Researcher: How does a binder cover a patch where greasy side chains sit among charged and polar ones, which are costly to strip of water? That is the problem on this largely helical face of the toxin HicA from Bacillota.

The target sequence is: MGKLEKLLQKIINNPNHVKFEELDKILTRSGFKRRQPRKGSSHYVYKKGDRILTVPFHEPHIKAHYVKEAILALEGVMDDE

The starting minibinder, of 90 residues, is: SPSSLSKEEMIMLMRLAFIVLLILWNEGRKVSAKKAIKFGESLAKKKGKDVKAFRKFAKKNVDASFSKDITSKKELKRQRRKALKKMKNQ

The predicted pose of the binder on its target:
């Protein structure tokens, strides 16, 4: 099983144990463009066409709610033309 | 002792598997319906669910061409819609 495939499996099965770096890789490789947060903000913005996704940075892991939101956004990308 | 899978859970596993195929497609990787079934099996196994039941359900509902590489994003979308529609009609 390839490295990317293992990462996707982890994100889907264990949304409580996803590092920001891991989610960032999946989103950017899926065609989302990342914007740097405004000074003092921990919120990264990801954009693909009309789709906008906000991911608050958090260590050691992203809050699971935002990981699940990202998975839903990725499914929505499948319906884009 | 694996847990049983409902129809709804098996459909959800296939939806998640197609998300994986989209991401692999965007990375320039080869994708197929067979690979989708394998990802769904892997997800079921990790959750302690009945992999054999899932495999049987997925093979019944996914296109006979499932072993061939998909050559366009439009075809990937078509295979997803076809499989999900068939599963809902079970």
């Amino acid at each position: 099983m390839g490295k990317l495939e293992k990462l996707l499996q982890k994100i889907i099965n264990n949304p409580n144990h996803v590092k920001f770096e891991e989610l960032d890789k999946i989103l950017t490789r899926s065609g989302f463009k990342r914007r740097q947060p405004r000074k003092g903000s921990s919120h990264y913005v990801y954009k693909k066409g009309d789709r906008i996704l906000t991911v608050p940075f958090h260590e050691p892991h992203i809050k699971a709610h935002y990981v699940k939101e990202a998975i839903l956004a990725l499914e929505g990308v499948m319906d884009d033309e | 002792s694996p847990s049983s899978l409902s129809k709804e859970e098996m459909i959800m596993l296939m939806r998640l598997a197609f998300i994986v195929l989209l991401i692999l497609w965007n990375e320039g990787r080869k994708v197929s319906a067979k690979k989708a079934i394998k990802f769904g099996e892997s997800l079921a196994k990790k959750k302690g669910k009945d992999v054999k039941a899932f495999r049987k359900f997925a093979k019944k509902n996914v296109d006979a061409s499932f072993s061939k590489d998909i050559t366009s994003k439009k075809e990937l979308k078509r295979q997803r819609r076809k499989a999900l529609k068939k599963m809902k009609n079970q």

Modeller: All the structures and binding effects we discuss are inferred by computation, not observed. Each design is compared with the best so far, which we call the reference.

Researcher: What happens with Lys46 to Ile, in the binder's second helix?

Modeller: It is predicted to bind worse. Lys46 only grazes the target's Gln9 and Asn13, and with Ile the binder cannot be placed reliably. A greasy side chain may suit these polar neighbours poorly. The start remains the reference.

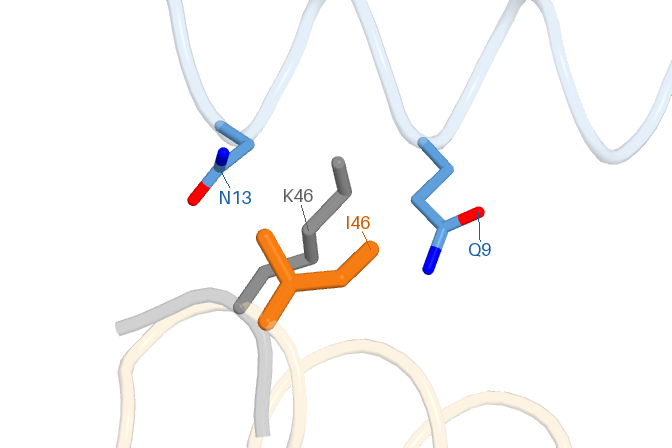
Lys46 to Ile near target Gln9 and Asn13, with the old side chain gray, the new one orange and target residues blue. Each close-up shows one of several predicted models, with close polar atoms joined by dashes; the text follows the consensus of the predictions, so the two can differ.

Researcher: And Leu16 to Arg with Ile19 to Val, in the first helix?

Modeller: The pair is predicted to boost binding, and both swaps carry forward. Arg16 keeps leucine's contact with target Ile12, adds Ile71 and forms a salt bridge with Glu75, while binder Arg80 loses its own bridge to that glutamate. Val19, like Ile, rests against target Leu74 and Glu75. Arginine's hydrocarbon stem and charged tip plausibly suit this mixed surface, though the pair does not separate the two effects.

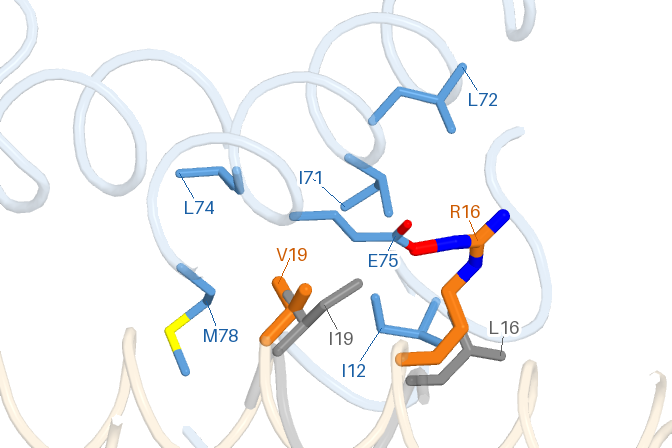
Leu16 to Arg and Ile19 to Val, with target Ile12, Ile71, Leu74 and Glu75.

Researcher: What about Leu22 to Glu, further along that helix?

Modeller: The predicted effect is negative, so Leu stays. Leucine lies against target Met78, which glutamate scarcely reaches. A carboxylate is probably a poor partner for that nonpolar side chain.

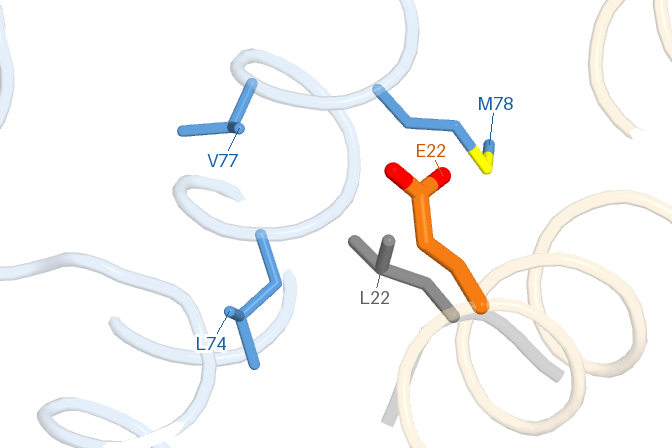
Leu22 to Glu beside target Leu74, Val77 and Met78.

Researcher: Suppose we combine Arg16 to Leu with Leu24 to Arg?

Modeller: That design is far inferior by the score and has no dependable placement. In the reference, Arg16 pairs with target Glu75, and Leu24 covers target Leu4, Glu5 and Leu8. Removing the salt bridge or pushing a charge against those leucines could each be responsible.

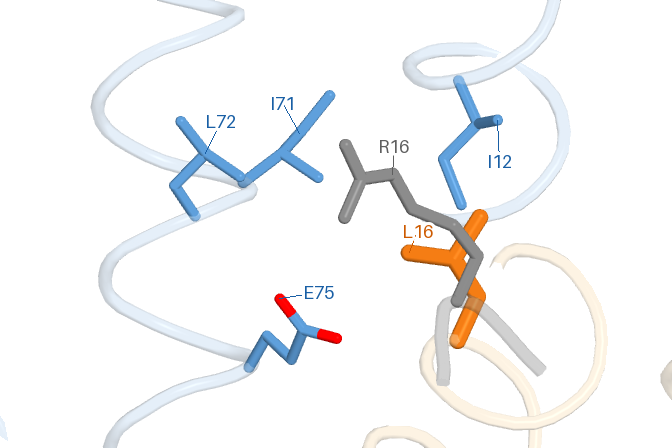
Arg16 to Leu near target Ile12, Ile71 and Glu75.

Researcher: How does Ile23 to Leu fare, also in the first helix?

Modeller: It is predicted to improve binding and becomes the reference. Both isomers touch target Leu8 and Ile26. Nearby, binder Val20 shifts from target Leu8 to Gln9, and binder Leu43 leaves target Ile12. Branching farther from the backbone may ease the fit or favor the helix, but the contacts do not settle why.

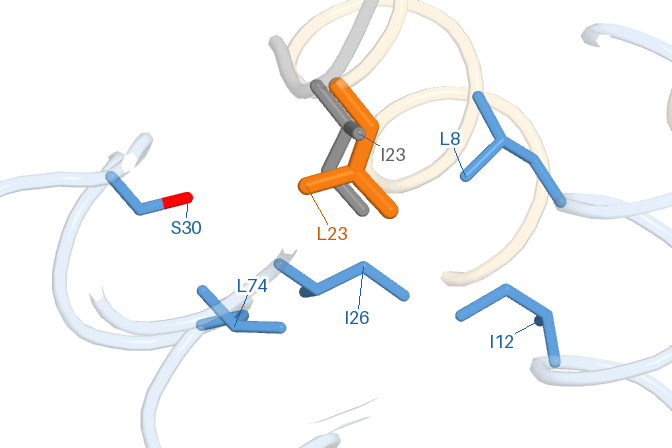
Ile23 to Leu among target Leu8, Ile26 and Ser30.

Researcher: What of Leu23 to Gln, together with Phe39 to Tyr in the second helix?

Modeller: They are predicted to impair binding greatly. Gln23 keeps target Leu8 but trades Ile26 for a hydrogen bond to Ser30. Tyr39 adds a hydrogen bond to target Glu5 but loses phenylalanine's contact with Gln9. The new bonds may not repay the lost packing and the cost of removing water, though neither swap can be blamed alone.

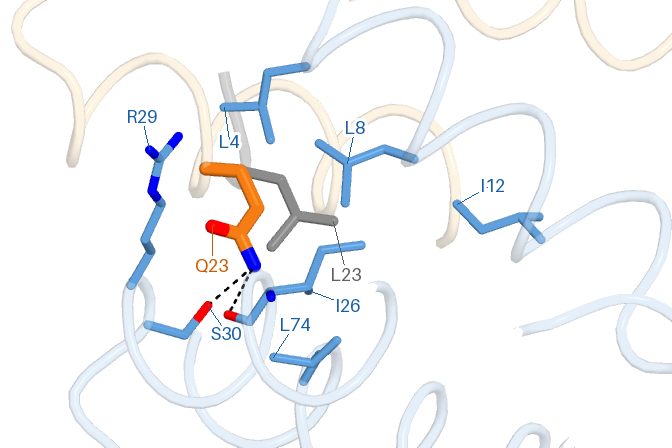
Leu23 to Gln with target Leu8, Ile26 and Ser30.

Researcher: And Phe39 to Lys, with Arg80 to Phe in the fourth helix?

Modeller: This design is predicted to bind far worse, and its position on the target is uncertain. It gives up a ring lying against target Glu5 and Gln9, and an arginine that engages the target's Glu75 backbone, Met78 and Asp79. Their separate costs are unknown.

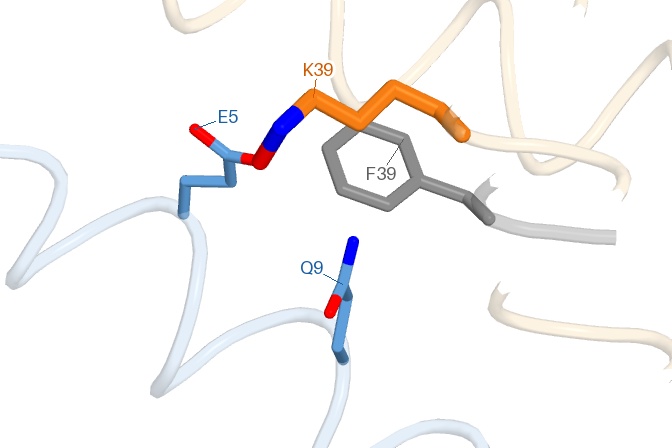
Phe39 to Lys beside target Glu5 and Gln9.

Researcher: What does Val19 to Ile do by itself?

Modeller: The predicted effect is strongly negative, so Val stays. Either residue touches target Ile12, Leu74 and Glu75. Elsewhere, binder Val20 loses target Ile12, and binder Lys77 loses a hydrogen bond to the target's Asp80 backbone. The extra carbon may crowd a snug spot and shift the binder.

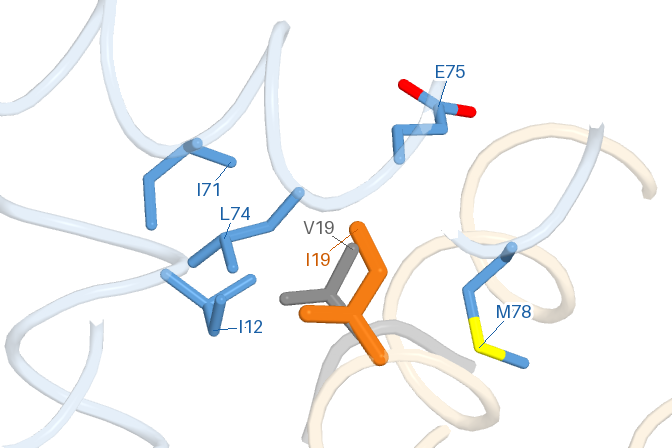
Val19 to Ile against target Ile12, Leu74 and Glu75.

Researcher: And next door, Val20 to Gln?

Modeller: It is predicted to diminish binding sharply. Valine nestles against target Gln9 and Ile12, whereas the glutamine design yields no trustworthy complex. A longer, polar side chain probably fits this space badly.

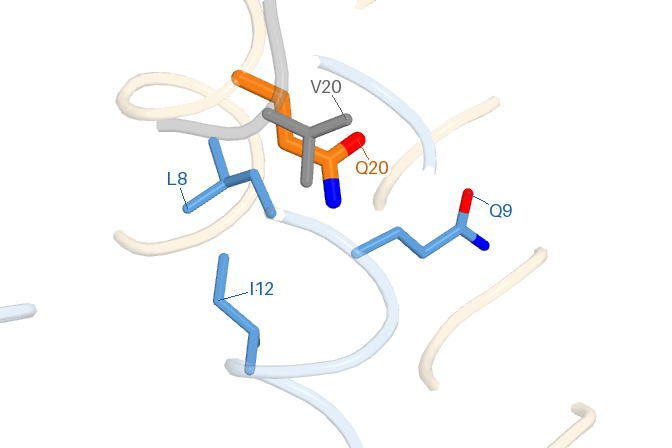
Val20 to Gln near target Leu8, Gln9 and Ile12.

Researcher: How about Arg15 to Asn, earlier in that helix?

Modeller: By the score, it is far inferior. Arg15 forms a salt bridge with target Glu75, and the variant has no reliable placement. Asparagine lacks both the charge and the reach, which likely explains the drop.

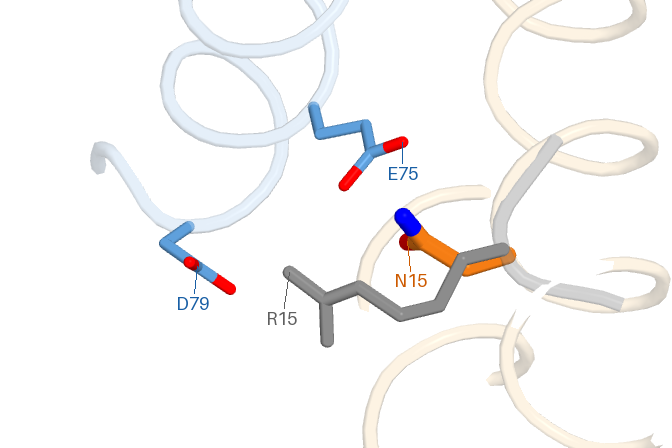
Arg15 to Asn, laid onto the earlier design's pose, with target Glu75 and Asp79.

Researcher: What follows from Glu27 to Trp, near that helix's end?

Modeller: Binding is predicted to be much worse. Glu27 touches target Leu4 and forms a salt bridge with target Arg29. Tryptophan touches both, adds Leu8 and Ile26, and bonds to that arginine's backbone. But the charge pair is gone, and binder Leu23 and Leu24 lose target Ile26 and Leu4 respectively. The bulky ring seems to gain contacts at its neighbours' expense.

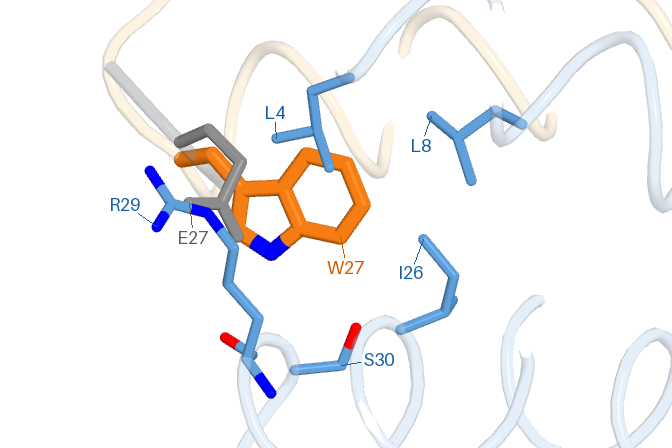
Glu27 to Trp, with the old binder laid onto the new pose, near target Leu4, Leu8, Ile26 and Arg29.

Researcher: And Lys77 to Thr plus Arg80 to Lys, both in the fourth helix?

Modeller: Together they are predicted to impair binding. Lys80 preserves arginine's contacts with target Glu75, Met78 and Asp79. Thr77 touches target Glu81, giving up lysine's hold on Met78 and the Asp80 backbone. That suggests threonine is too short, although the swaps are not isolated.

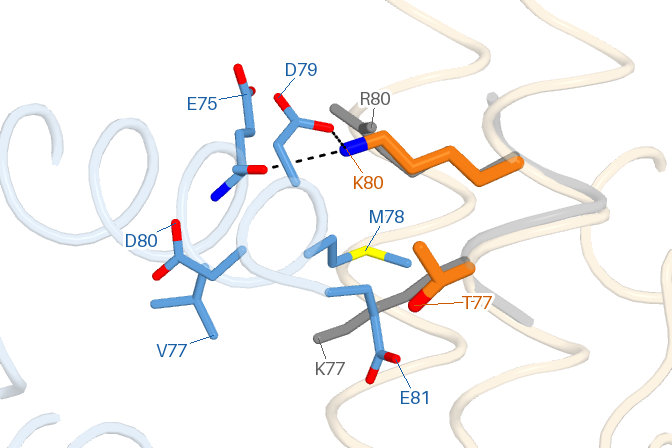
Lys77 to Thr and Arg80 to Lys, with target Glu75, Met78, Asp79, Asp80 and Glu81.

Researcher: What about Lys35 to Gln, in the second helix?

Modeller: It is predicted to bind far worse. Lys35 makes a salt bridge with target Glu5, while neutral glutamine finds no lasting partner. The positive charge appears to matter here.

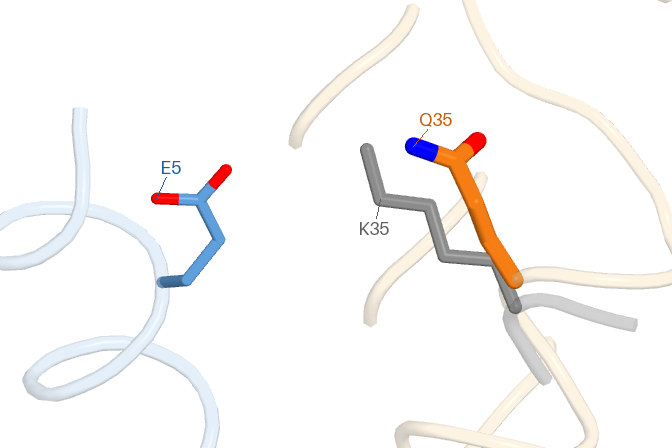
Lys35 to Gln beside target Glu5.

Researcher: How does Lys77 to Trp compare with the reference?

Modeller: It is much inferior by the score, with no well-defined complex. Lysine lays its stem along target Met78 and hydrogen-bonds to the Asp80 backbone. A broad, rigid ring presumably cannot do both.

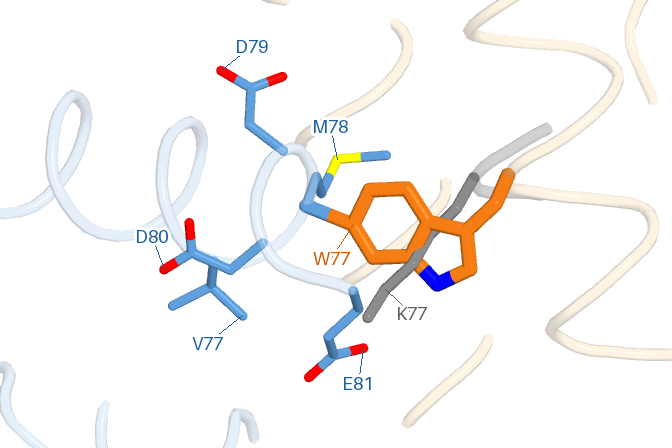
Lys77 to Trp near target Met78, Asp79 and Asp80.

Researcher: And Asn26 to Asp, in the first helix?

Modeller: That swap is predicted to diminish binding greatly. Asn26 rests on target Arg29 and hydrogen-bonds to Ser30, whereas aspartate merely brushes the arginine despite its opposite charge. Asparagine's amide can donate hydrogen bonds and a carboxylate cannot, which may be the key difference.

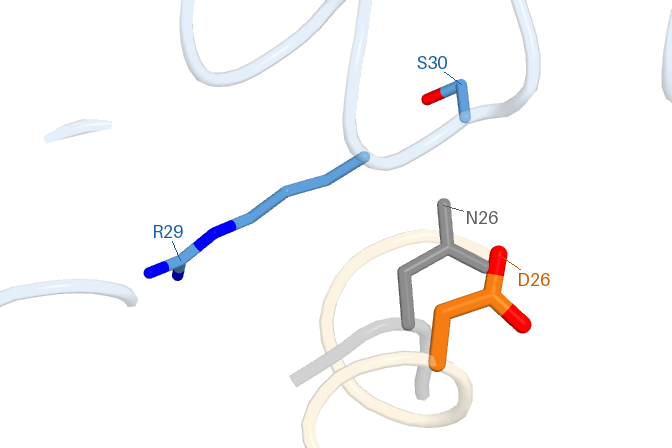
Asn26 to Asp with target Arg29 and Ser30.

Researcher: What happens with Lys35 to Glu?

Modeller: The predicted effect is large and negative, and the binder's placement becomes uncertain. An acid replaces the salt-bridge partner of target Glu5 and probably repels it. Like the glutamine design, this points to a need for positive charge.

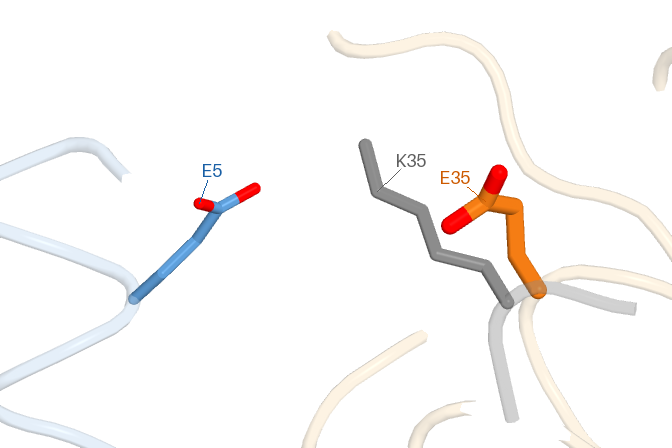
Lys35 to Glu near target Glu5.

Researcher: And Leu22 to Ile?

Modeller: It is predicted to impair binding severely. Both isomers touch target Met78, but binder Phe18 and Lys77 lose that methionine, and binder Val19 loses target Leu74. Branching beside the backbone may disturb the surrounding packing. Taken with the glutamate design, this suggests that shape matters here as well as greasiness.

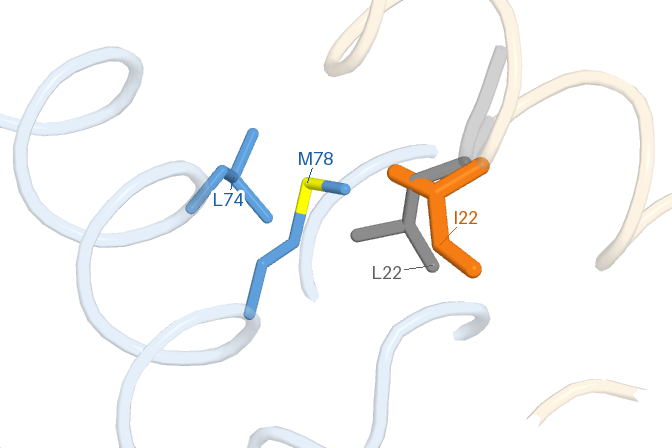
Leu22 to Ile against target Leu74 and Met78.

Researcher: What about Leu24 to Lys, with Leu43 to Val in the second helix?

Modeller: The design is predicted to bind much worse and cannot be positioned with confidence. In the reference, Leu24 covers target Leu4, Glu5 and Leu8, while Leu43 touches target Asn13. Both designs with a positive charge at binder position 24 fare badly, hinting that it should stay nonpolar, but each carries a second swap.

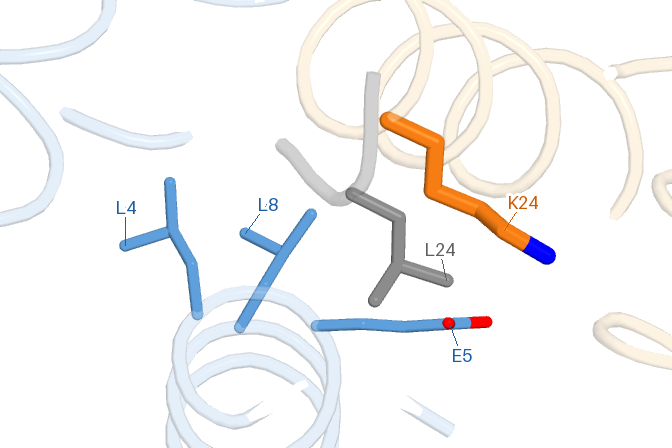
Leu24 to Lys among target Leu4, Glu5 and Leu8.

Researcher: And Arg80 to Met?

Modeller: It is predicted to boost binding greatly and becomes the reference. Methionine keeps the contact with target Met78 but drops arginine's links to the Glu75 backbone and Asp79. Binder Arg15 takes over both links and also reaches Met78, while binder Val20 and Leu23 shed some packing. Perhaps the two arginines compete for one acidic patch, and a flexible, nonpolar residue lets Arg15 settle there. The earlier lysine retains the charge, and the phenylalanine comes with a swap at position 39, so neither contradicts this reading.

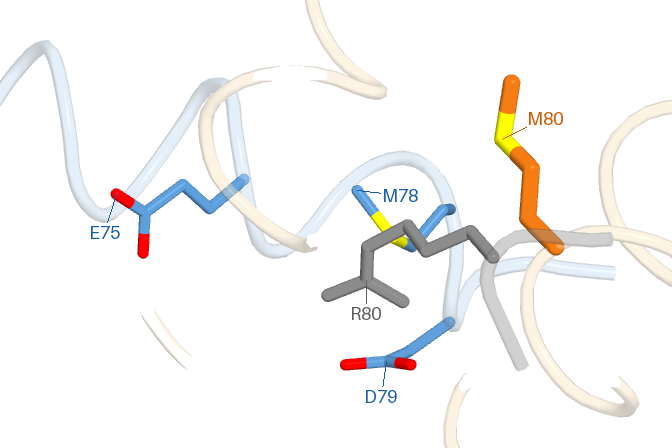
Arg80 to Met beside target Glu75, Met78 and Asp79.

Researcher: Which design is best overall?

Modeller: The one carrying Leu16 to Arg, Ile19 to Val, Ile23 to Leu and Arg80 to Met. It is predicted to bind far better than the start, with a confidently modelled interface.

Its sequence is: SPSSLSKEEMIMLMRRAFVVLLLLWNEGRKVSAKKAIKFGESLAKKKGKDVKAFRKFAKKNVDASFSKDITSKKELKRQMRKALKKMKNQ

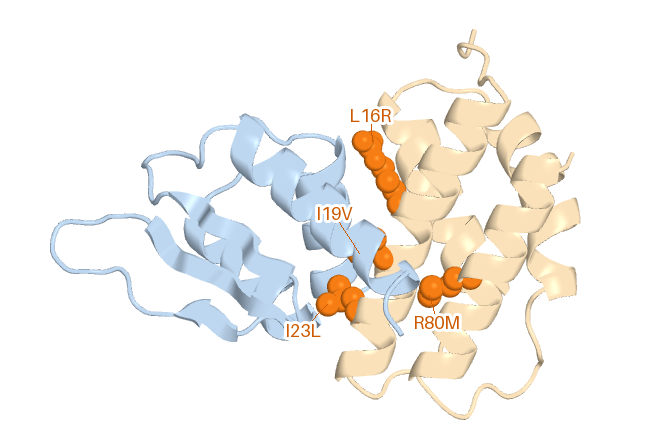
The final complex, with the target pale blue, the binder pale orange and side chains that differ from the start as orange spheres.

Researcher: So what does this target want from a binder?

Modeller: The predictions favor a closely fitted nonpolar stripe on the binder's first helix, with valines at 19 and 20 and leucines at 22, 23 and probably 24, facing the target's Leu4, Leu8, Leu74 and Val77. Binder Phe18, Met80 and the stem of Lys77 gather around target Met78.

Around that core, they favor matched polar partners: binder Arg15 and Arg16 for target Glu75, binder Lys35 near target Glu5, binder Glu27 for target Arg29, and a hydrogen-bond donor, binder Asn26, for target Ser30. They disfavor polar groups in the stripe, removing those matched charges, tryptophan at 27 or 77, and possibly a redundant positive charge at 80. Even an isomer or one extra carbon can sharply lower predicted binding, so each side chain should be judged by what it does to its neighbours as well as by its own contacts.